# Editing a minibinder against a GNAT acetyltransferase domain

Our target was an acetyltransferase (GNAT) domain-containing protein from Bacteroidota.

Target sequence: MNIKVAETIEQKSFKKIAKLLFEYNLSKTQEFQNEVNKPIEIIVRNERNQIIRGLYGRSIWGTLEINTCVVIPQNRNEGIGQKLIIGAEKEAKNRNCRFISLNTFSFQVPEFYEKLGFEKIGIETDFQKDLKNTIIVKRYKNQLLTNVSDVGKKR

Starting binder: NNYSEEELKEKFKKSLKFLKKVLEKTGEPNLVLALAYSLAQRIGGEIMYNMLMAEVIEEYFRRKAQ

This is the structural model for those sequences.
Amino acid sequence: MNIKVAETIEQKSFKKIAKLLFEYNLSKTQEFQNEVNKPIEIIVRNERNQIIRGLYGRSIWGTLEINTCVVIPQNRNEGIGQKLIIGAEKEAKNRNCRFISLNTFSFQVPEFYEKLGFEKIGIETDFQKDLKNTIIVKRYKNQLLTNVSDVGKKR
Amino acid sequence: NNYSEEELKEKFKKSLKFLKKVLEKTGEPNLVLALAYSLAQRIGGEIMYNMLMAEVIEEYFRRKAQ
Repeated sequence: MNIKVAETIEQKSFKKIAKLLFEYNLSKTQEFQNEVNKPIEIIVRNERNQIIRGLYGRSIWGTLEINTCVVIPQNRNEGIGQKLIIGAEKEAKNRNCRFISLNTFSFQVPEFYEKLGFEKIGIETDFQKDLKNTIIVKRYKNQLLTNVSDVGKKR
Repeated sequence: NNYSEEELKEKFKKSLKFLKKVLEKTGEPNLVLALAYSLAQRIGGEIMYNMLMAEVIEEYFRRKAQ
């Protein structure tokens, strides 16, 4: 065993240590493991092939986390926003996610998400003063009970 | 992000407090670990995530042992 002290942080060794810590943590989670860590992007284009709206996030731990929903100004209705969320729900189902989560700095339309079945799970004090980061979540069953062939559905 | 050491400590404490509340409310470690990932990405990246992850896992097993 050799100990080396350095005055600068080497990025390669730092990342290797981070990976070892992650692998140790992961070894403790075998009973609730399931972990496709995979990005998602949903893009809506107009008839001229221009991007008019987008949604970005990733699935991890069976949760589809949406961290950016971008709307380029358009003289239209909120129906595009609903289509993005419906698309995200379809992808969450395809990935066997149990949850979709969103965080928002300004929750402008709580009724919109409530009508879609999202519930507020909590409020985080975020990284800006006086702003609150509301976390909303929708829970899904993986499939209908019959798709699992047994009634041992997990909560 | 360019947070000071003291800001990082405070954000870690607040994030962990929030994650423990969600764990208590839902009993869903998978959801909590996913939220920890999202929080860590905004605060300090992989090391922050590993620290939050460790605390969440510890809390889950502490509660399960009751």

Every structure and every change in binding here came from computation, not from measurement.

## 1. Phe18Leu/Pro29Ile/Asn30Gln

We began with Phe18Leu/Pro29Ile/Asn30Gln, and the predicted verdict was beneficial. In the binder's second helix, Gln30 traded asparagine's hydrogen bond to the backbone of target Phe32 for one to target Arg98, plausibly thanks to its longer reach. Ile29 rested on that same Phe32, as proline had. In the first helix, Leu18 touched target Glu124 in place of Ile123. No single edit could take the credit, and all three entered the baseline, our best design so far.

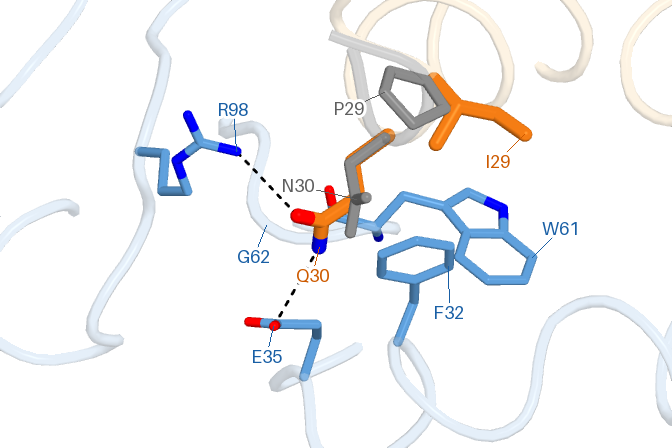
Asn30Gln and Pro29Ile beside target Phe32, Trp61 and Arg98, with old side chains gray, new ones orange and target residues blue. Only one of the repeated predictions is pictured each time, with dashes for its possible hydrogen bonds; the text goes by what most predictions agree on, which may be fewer bonds.

## 2. Leu35Phe/Leu39Trp/Tyr49Phe

For predicted binding, Leu35Phe/Leu39Trp/Tyr49Phe was harmful. In the second helix, position 35 lost its backbone hydrogen bond to target Glu65, while Trp39 left target Glu124 for Thr125, Phe127 and Ile135. In the third, Phe49 lacked the hydroxyl that had bonded to target Trp61. The added aromatic packing apparently did not repay those losses, and the baseline stood.

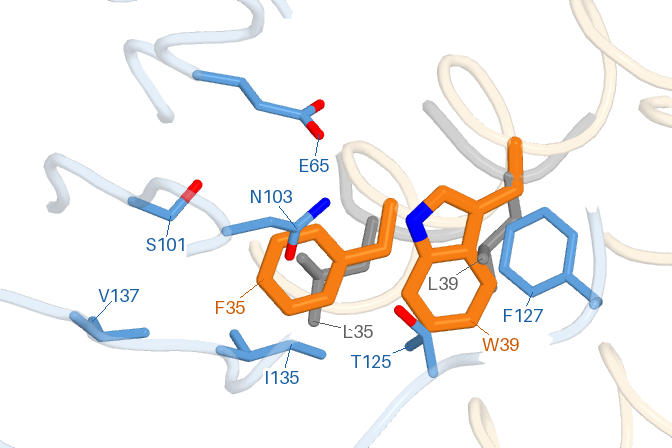
Leu35Phe and Leu39Trp with target Glu65, Ser101, Phe127 and Ile135.

## 3. Leu31Phe/Ala34Leu/Asn50Gln

The Leu31Phe/Ala34Leu/Asn50Gln mutant was one to drop, expected to bind far worse. In the baseline, Leu31 lay against target Phe99 and Val137, Ala34 against target Thr63 and Glu65, and Asn50 hydrogen-bonded to target Asn25. Each edit added bulk, so crowding was a reasonable guess, but the mutant could not be placed reliably enough to check.

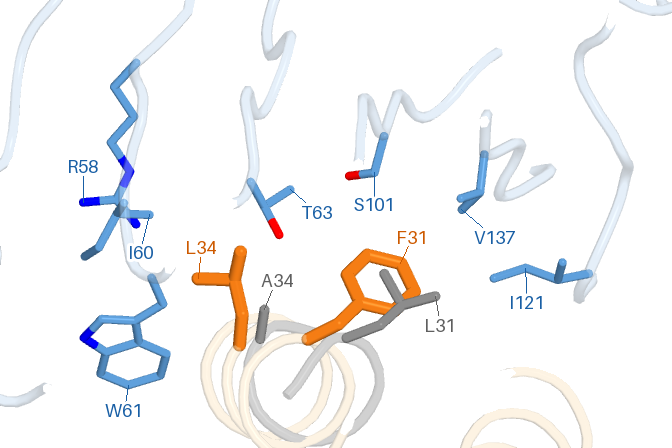
Leu31Phe and Ala34Leu with target Ile60, Thr63 and Val137.

## 4. Leu18Phe/Leu35His/Phe61Glu

Next came Leu18Phe/Leu35His/Phe61Glu; the computed verdict was beneficial. Where leucine had bonded to target Glu65 through its backbone, His35 hydrogen-bonded to target Glu65 and Ser101, suggesting that a polar ring suited this patch. The restored Phe18 regained target Ile123, while Glu61 only grazed target Lys28, like the phenylalanine before it. These edits went forward together as the new baseline.

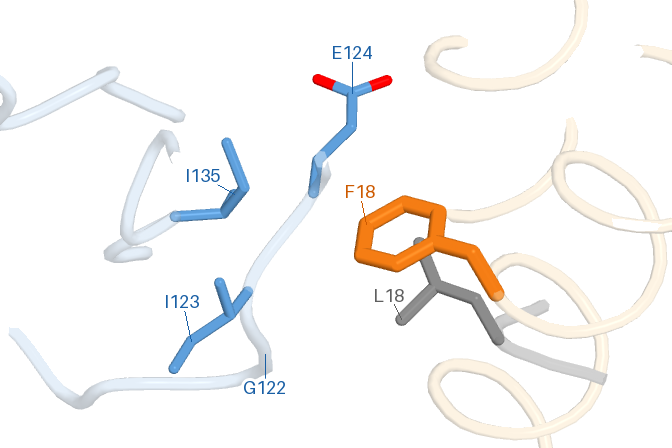
Leu18Phe with target Gly122, Ile123, Glu124 and Ile135.

## 5. Lys11Tyr/Gln30Lys/Arg42Ala

For modelled binding, Lys11Tyr/Gln30Lys/Arg42Ala was very harmful. Tyr11 kept lysine's contact with target Phe127. Lys30 formed a salt bridge with target Glu35 but gave up glutamine's hydrogen bonds to target Glu35, Arg98 and the Trp61 backbone. Ala42 lost arginine's salt bridge to target Glu124. Either loss could have outweighed the new charge pair.

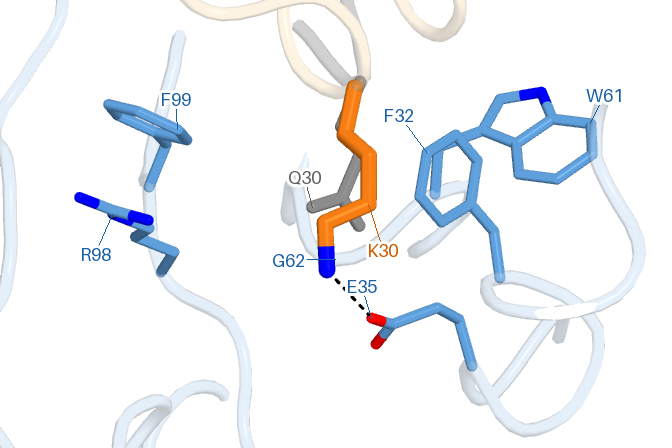
Gln30Lys with target Phe32, Glu35, Trp61 and Arg98.

## 6. Leu31Tyr/Leu33Met/Ala34Phe

Leu31Tyr/Leu33Met/Ala34Phe was dropped, with far weaker predicted binding. Yet every edited residue reached further across the target: Tyr31 hydrogen-bonded to Ser101, Met33 added Thr29 and Phe32, and Phe34 added Glu65. The clue lay next door, where binder His35 lost its bond to target Ser101 and its packing against Glu65. The new rings may have intruded on a well-placed neighbor.

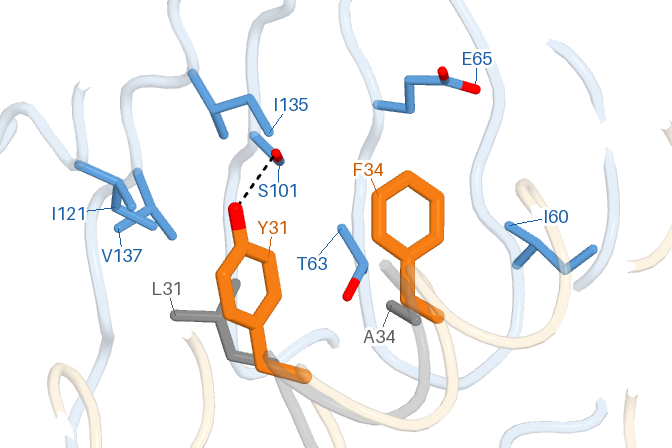
Leu31Tyr and Ala34Phe with target Thr63, Glu65, Ser101 and Val137.

## 7. Gln30Glu/Leu33Ile/Met53Phe

On Gln30Glu/Leu33Ile/Met53Phe, the prediction was strongly detrimental. Glu30 paired with target Arg98 but lost glutamine's hydrogen bonds; a carboxylate cannot donate them as an amide does. Ile33 stayed on target Trp61, and Phe53 added target Thr29, while binder Ala54 lost target Tyr24 and Asn25. The cost could have arisen in either helix.

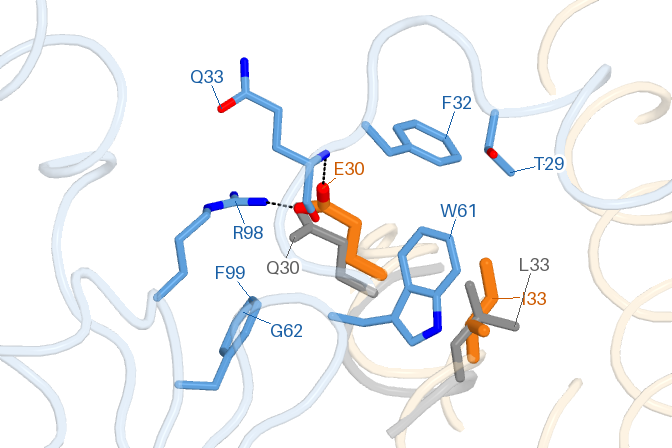
Gln30Glu and Leu33Ile with target Phe32, Trp61 and Arg98.

## 8. Gln30Phe/Ala54Met/Ile57Thr

Predicted binding suffered greatly with Gln30Phe/Ala54Met/Ile57Thr. Phe30 still lay against target Phe32 and Trp61, but without glutamine's polar links. Met54 left target Tyr24 and Asn25 for Leu21, and Thr57 only brushed target Asn25, where isoleucine had also covered Tyr24 and Lys28. The binder shifted as a whole, making blame hard to assign.

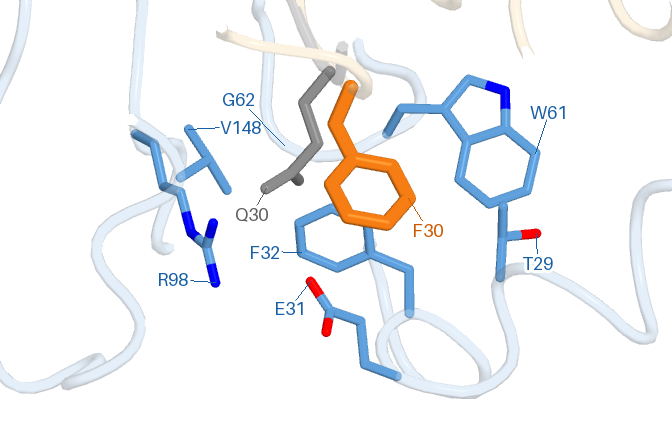
Gln30Phe with target Thr29, Glu31, Phe32 and Trp61.

## 9. Phe18Met/Ala34Glu/Asn50Gly

The Phe18Met/Ala34Glu/Asn50Gly mutant was set aside, computed to bind much worse. Glu34 gained a hydrogen bond to target Ser101 but brought a negative charge close to target Glu65, probably a repulsive pairing. Met18 kept only target Ile135 from phenylalanine's patch, and Gly50 lost asparagine's side-chain contacts with target Leu21 and Asn25. Glycine may also have loosened the helix.

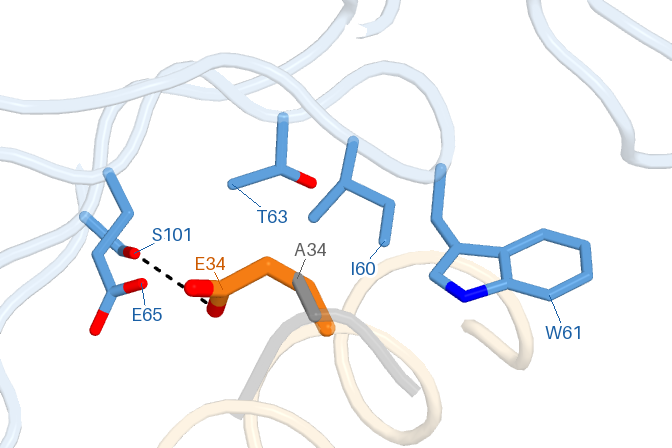
Ala34Glu with target Ile60, Thr63, Glu65 and Ser101.

## 10. Phe18Ile/Met51Gln/Ile57Met

Then came Phe18Ile/Met51Gln/Ile57Met; the modelled verdict was sharply detrimental. Ile18 held target Glu124 but lost Gly122, Ile123 and Ile135, perhaps because a side chain branched near the backbone covered that strand poorly. Met57 exchanged target Tyr24 and Asn25 for Thr29. Position 51 hardly reached target Leu21 in either form.

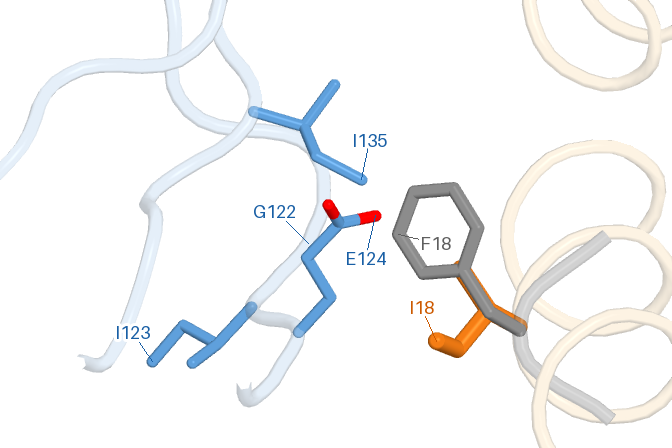
Phe18Ile with target Gly122, Ile123, Glu124 and Ile135.

## 11. Leu31Trp/Ala34Tyr/Tyr37Trp

For expected binding, Leu31Trp/Ala34Tyr/Tyr37Trp was severely harmful. These second-helix positions had fitted against the target's strands, with Tyr37 on target Arg58 and Ile60. No trustworthy arrangement emerged for the mutant, leaving no new contacts to read. As in mutants 3 and 6, enlarging positions 31 and 34 together seemed to demand too much room.

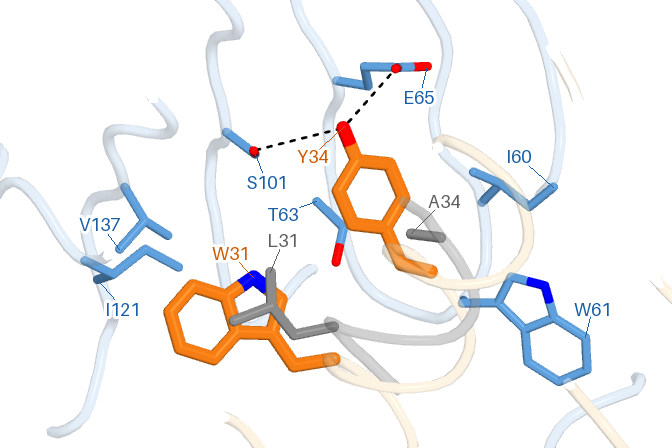
Ala34Tyr and Leu31Trp with target Ile60, Thr63, Glu65 and Val137.

## 12. Lys14Asn/Gln30Ser/Tyr49Ala

Lys14Asn/Gln30Ser/Tyr49Ala was discarded, predicted to bind far less well. Ser30 preserved much of glutamine's bonding but no longer reached target Glu35. Ala49 lost tyrosine's hydrogen bond to target Trp61, and position 14 had no lasting contact before or after. The shortened side chains at 30 and 49 were thus the likelier causes.

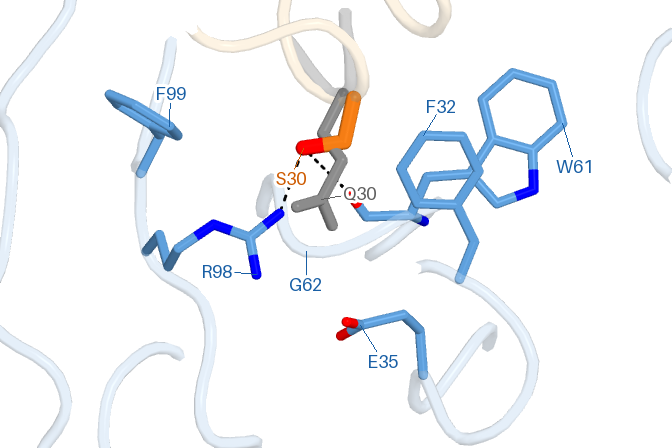
Gln30Ser with target Phe32, Glu35, Trp61 and Arg98.

## 13. Gln30Arg/His35Phe/Arg42Lys

The computed verdict on Gln30Arg/His35Phe/Arg42Lys was detrimental. Arg30 bridged to target Glu35 but put a positive charge beside target Arg98, which lost its salt bridge to binder Glu28. Phe35 replaced histidine's hydrogen bonds with broader packing. Lys42 kept the bridge to target Glu124, so suspicion fell mainly on the other edits.

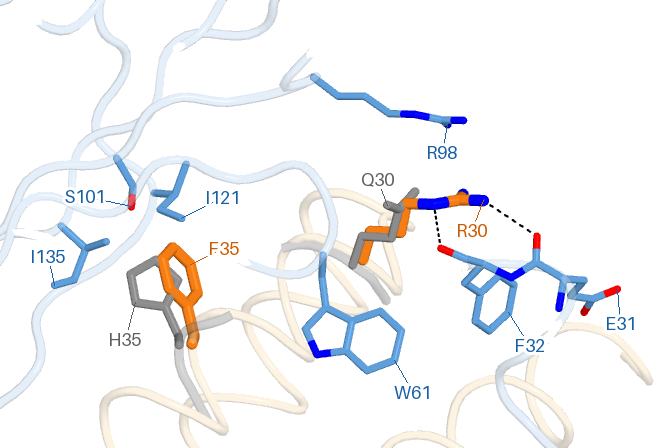
Gln30Arg and His35Phe with target Trp61, Arg98, Ser101 and Ile135.

## 14. Val22Arg/Thr26Leu/Asn50Val

For binding as modelled, Val22Arg/Thr26Leu/Asn50Val was harmful. In the first helix, Leu26 stayed on target Ile121, but Arg22 left it for a salt bridge with target Glu124. Binder Phe18 meanwhile lost target Gly122, Ile123 and Ile135, possibly displaced by the arginine. Val50 gained target Phe22 but gave up the side-chain hydrogen bond to Asn25.

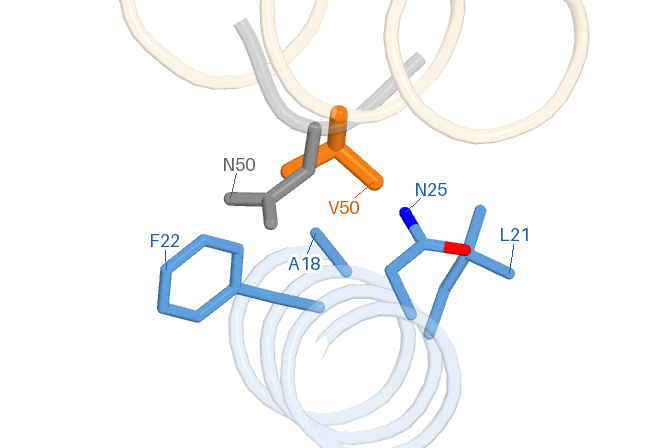
Asn50Val with target Ala18, Leu21, Phe22 and Asn25.

## 15. Lys11Phe/Glu28Ile/Ala54Ile

The Lys11Phe/Glu28Ile/Ala54Ile mutant was dropped, with much poorer expected binding. In the loop after the first helix, Ile28 still touched target Phe99 but lost glutamate's salt bridges to target Arg98 and Arg139, plausibly a heavy cost. Position 54 also lost its backbone bond to target Asn25, while Phe11 remained on target Phe127.

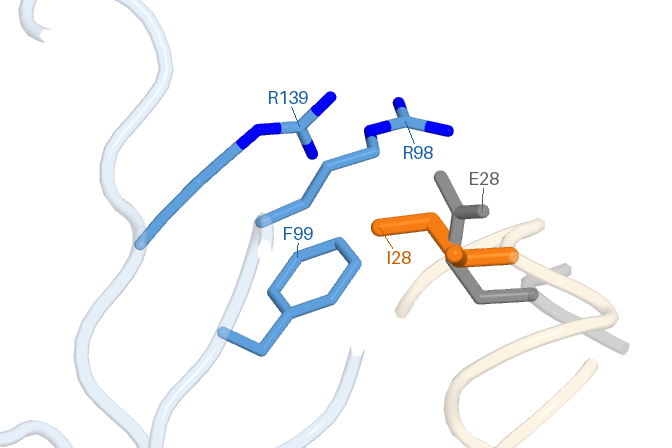
Glu28Ile with target Arg98, Phe99 and Arg139.

## 16. Leu39Arg/Ala54Val/Glu61Met

With Leu39Arg/Ala54Val/Glu61Met, the predicted verdict was detrimental. Arg39 added salt bridges to target Glu65 and Glu124, where leucine had simply leaned on the latter. But Val54 lost alanine's hold on target Tyr24 and Asn25, and binder Ile57 also slipped off Tyr24, which may have outweighed that gain. Position 61 still only skimmed target Lys28.

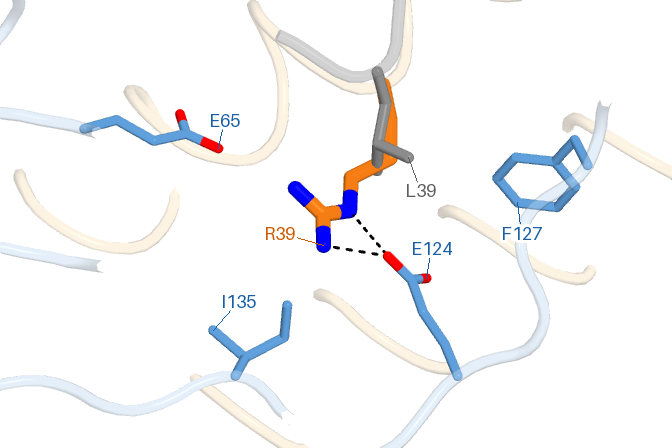
Leu39Arg with target Glu65, Glu124, Phe127 and Ile135.

## What this target wanted from a binder

The best design was mutant 4, predicted to bind far better than the start. It carried Pro29Ile/Asn30Gln/Leu35His/Phe61Glu, with position 18 back at phenylalanine.

Final binder: NNYSEEELKEKFKKSLKFLKKVLEKTGEIQLVLAHAYSLAQRIGGEIMYNMLMAEVIEEYERRKAQ

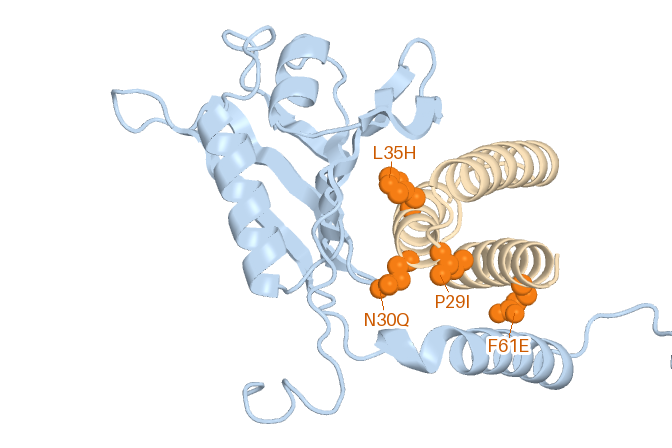
The whole final complex, with the target pale blue, the binder pale orange and side chains that differ from the start as orange spheres.

Because edits always came in groups, the lessons for single positions were inferences. In the second helix, the predictions favored well-matched hydrogen bonding: glutamine at 30, linking target Glu35, Trp61 and Arg98, and histidine at 35, facing target Glu65 and Ser101. Around these they favored modest nonpolar residues, with Ile29 on target Phe32, Leu31 on target Phe99 and Val137, and little Ala34 on target Ile60 and Thr63.

Further out, they favored an acid at 28 for target Arg98 and Arg139, a base at 42 for target Glu124, and phenylalanine or leucine at 18 beside target Gly122 and Ile135. In the third helix, the preference was for Tyr49 bonding to target Trp61, with Asn50, Ala54 and Ile57 gathered around target Asn25.

The predictions argued against added bulk at 31, 34 and 54, phenylalanine at 35, and like charges beside target Glu65 or Arg98. Above all, they discouraged gaining a new salt bridge or extra packing at the expense of contacts that already fitted.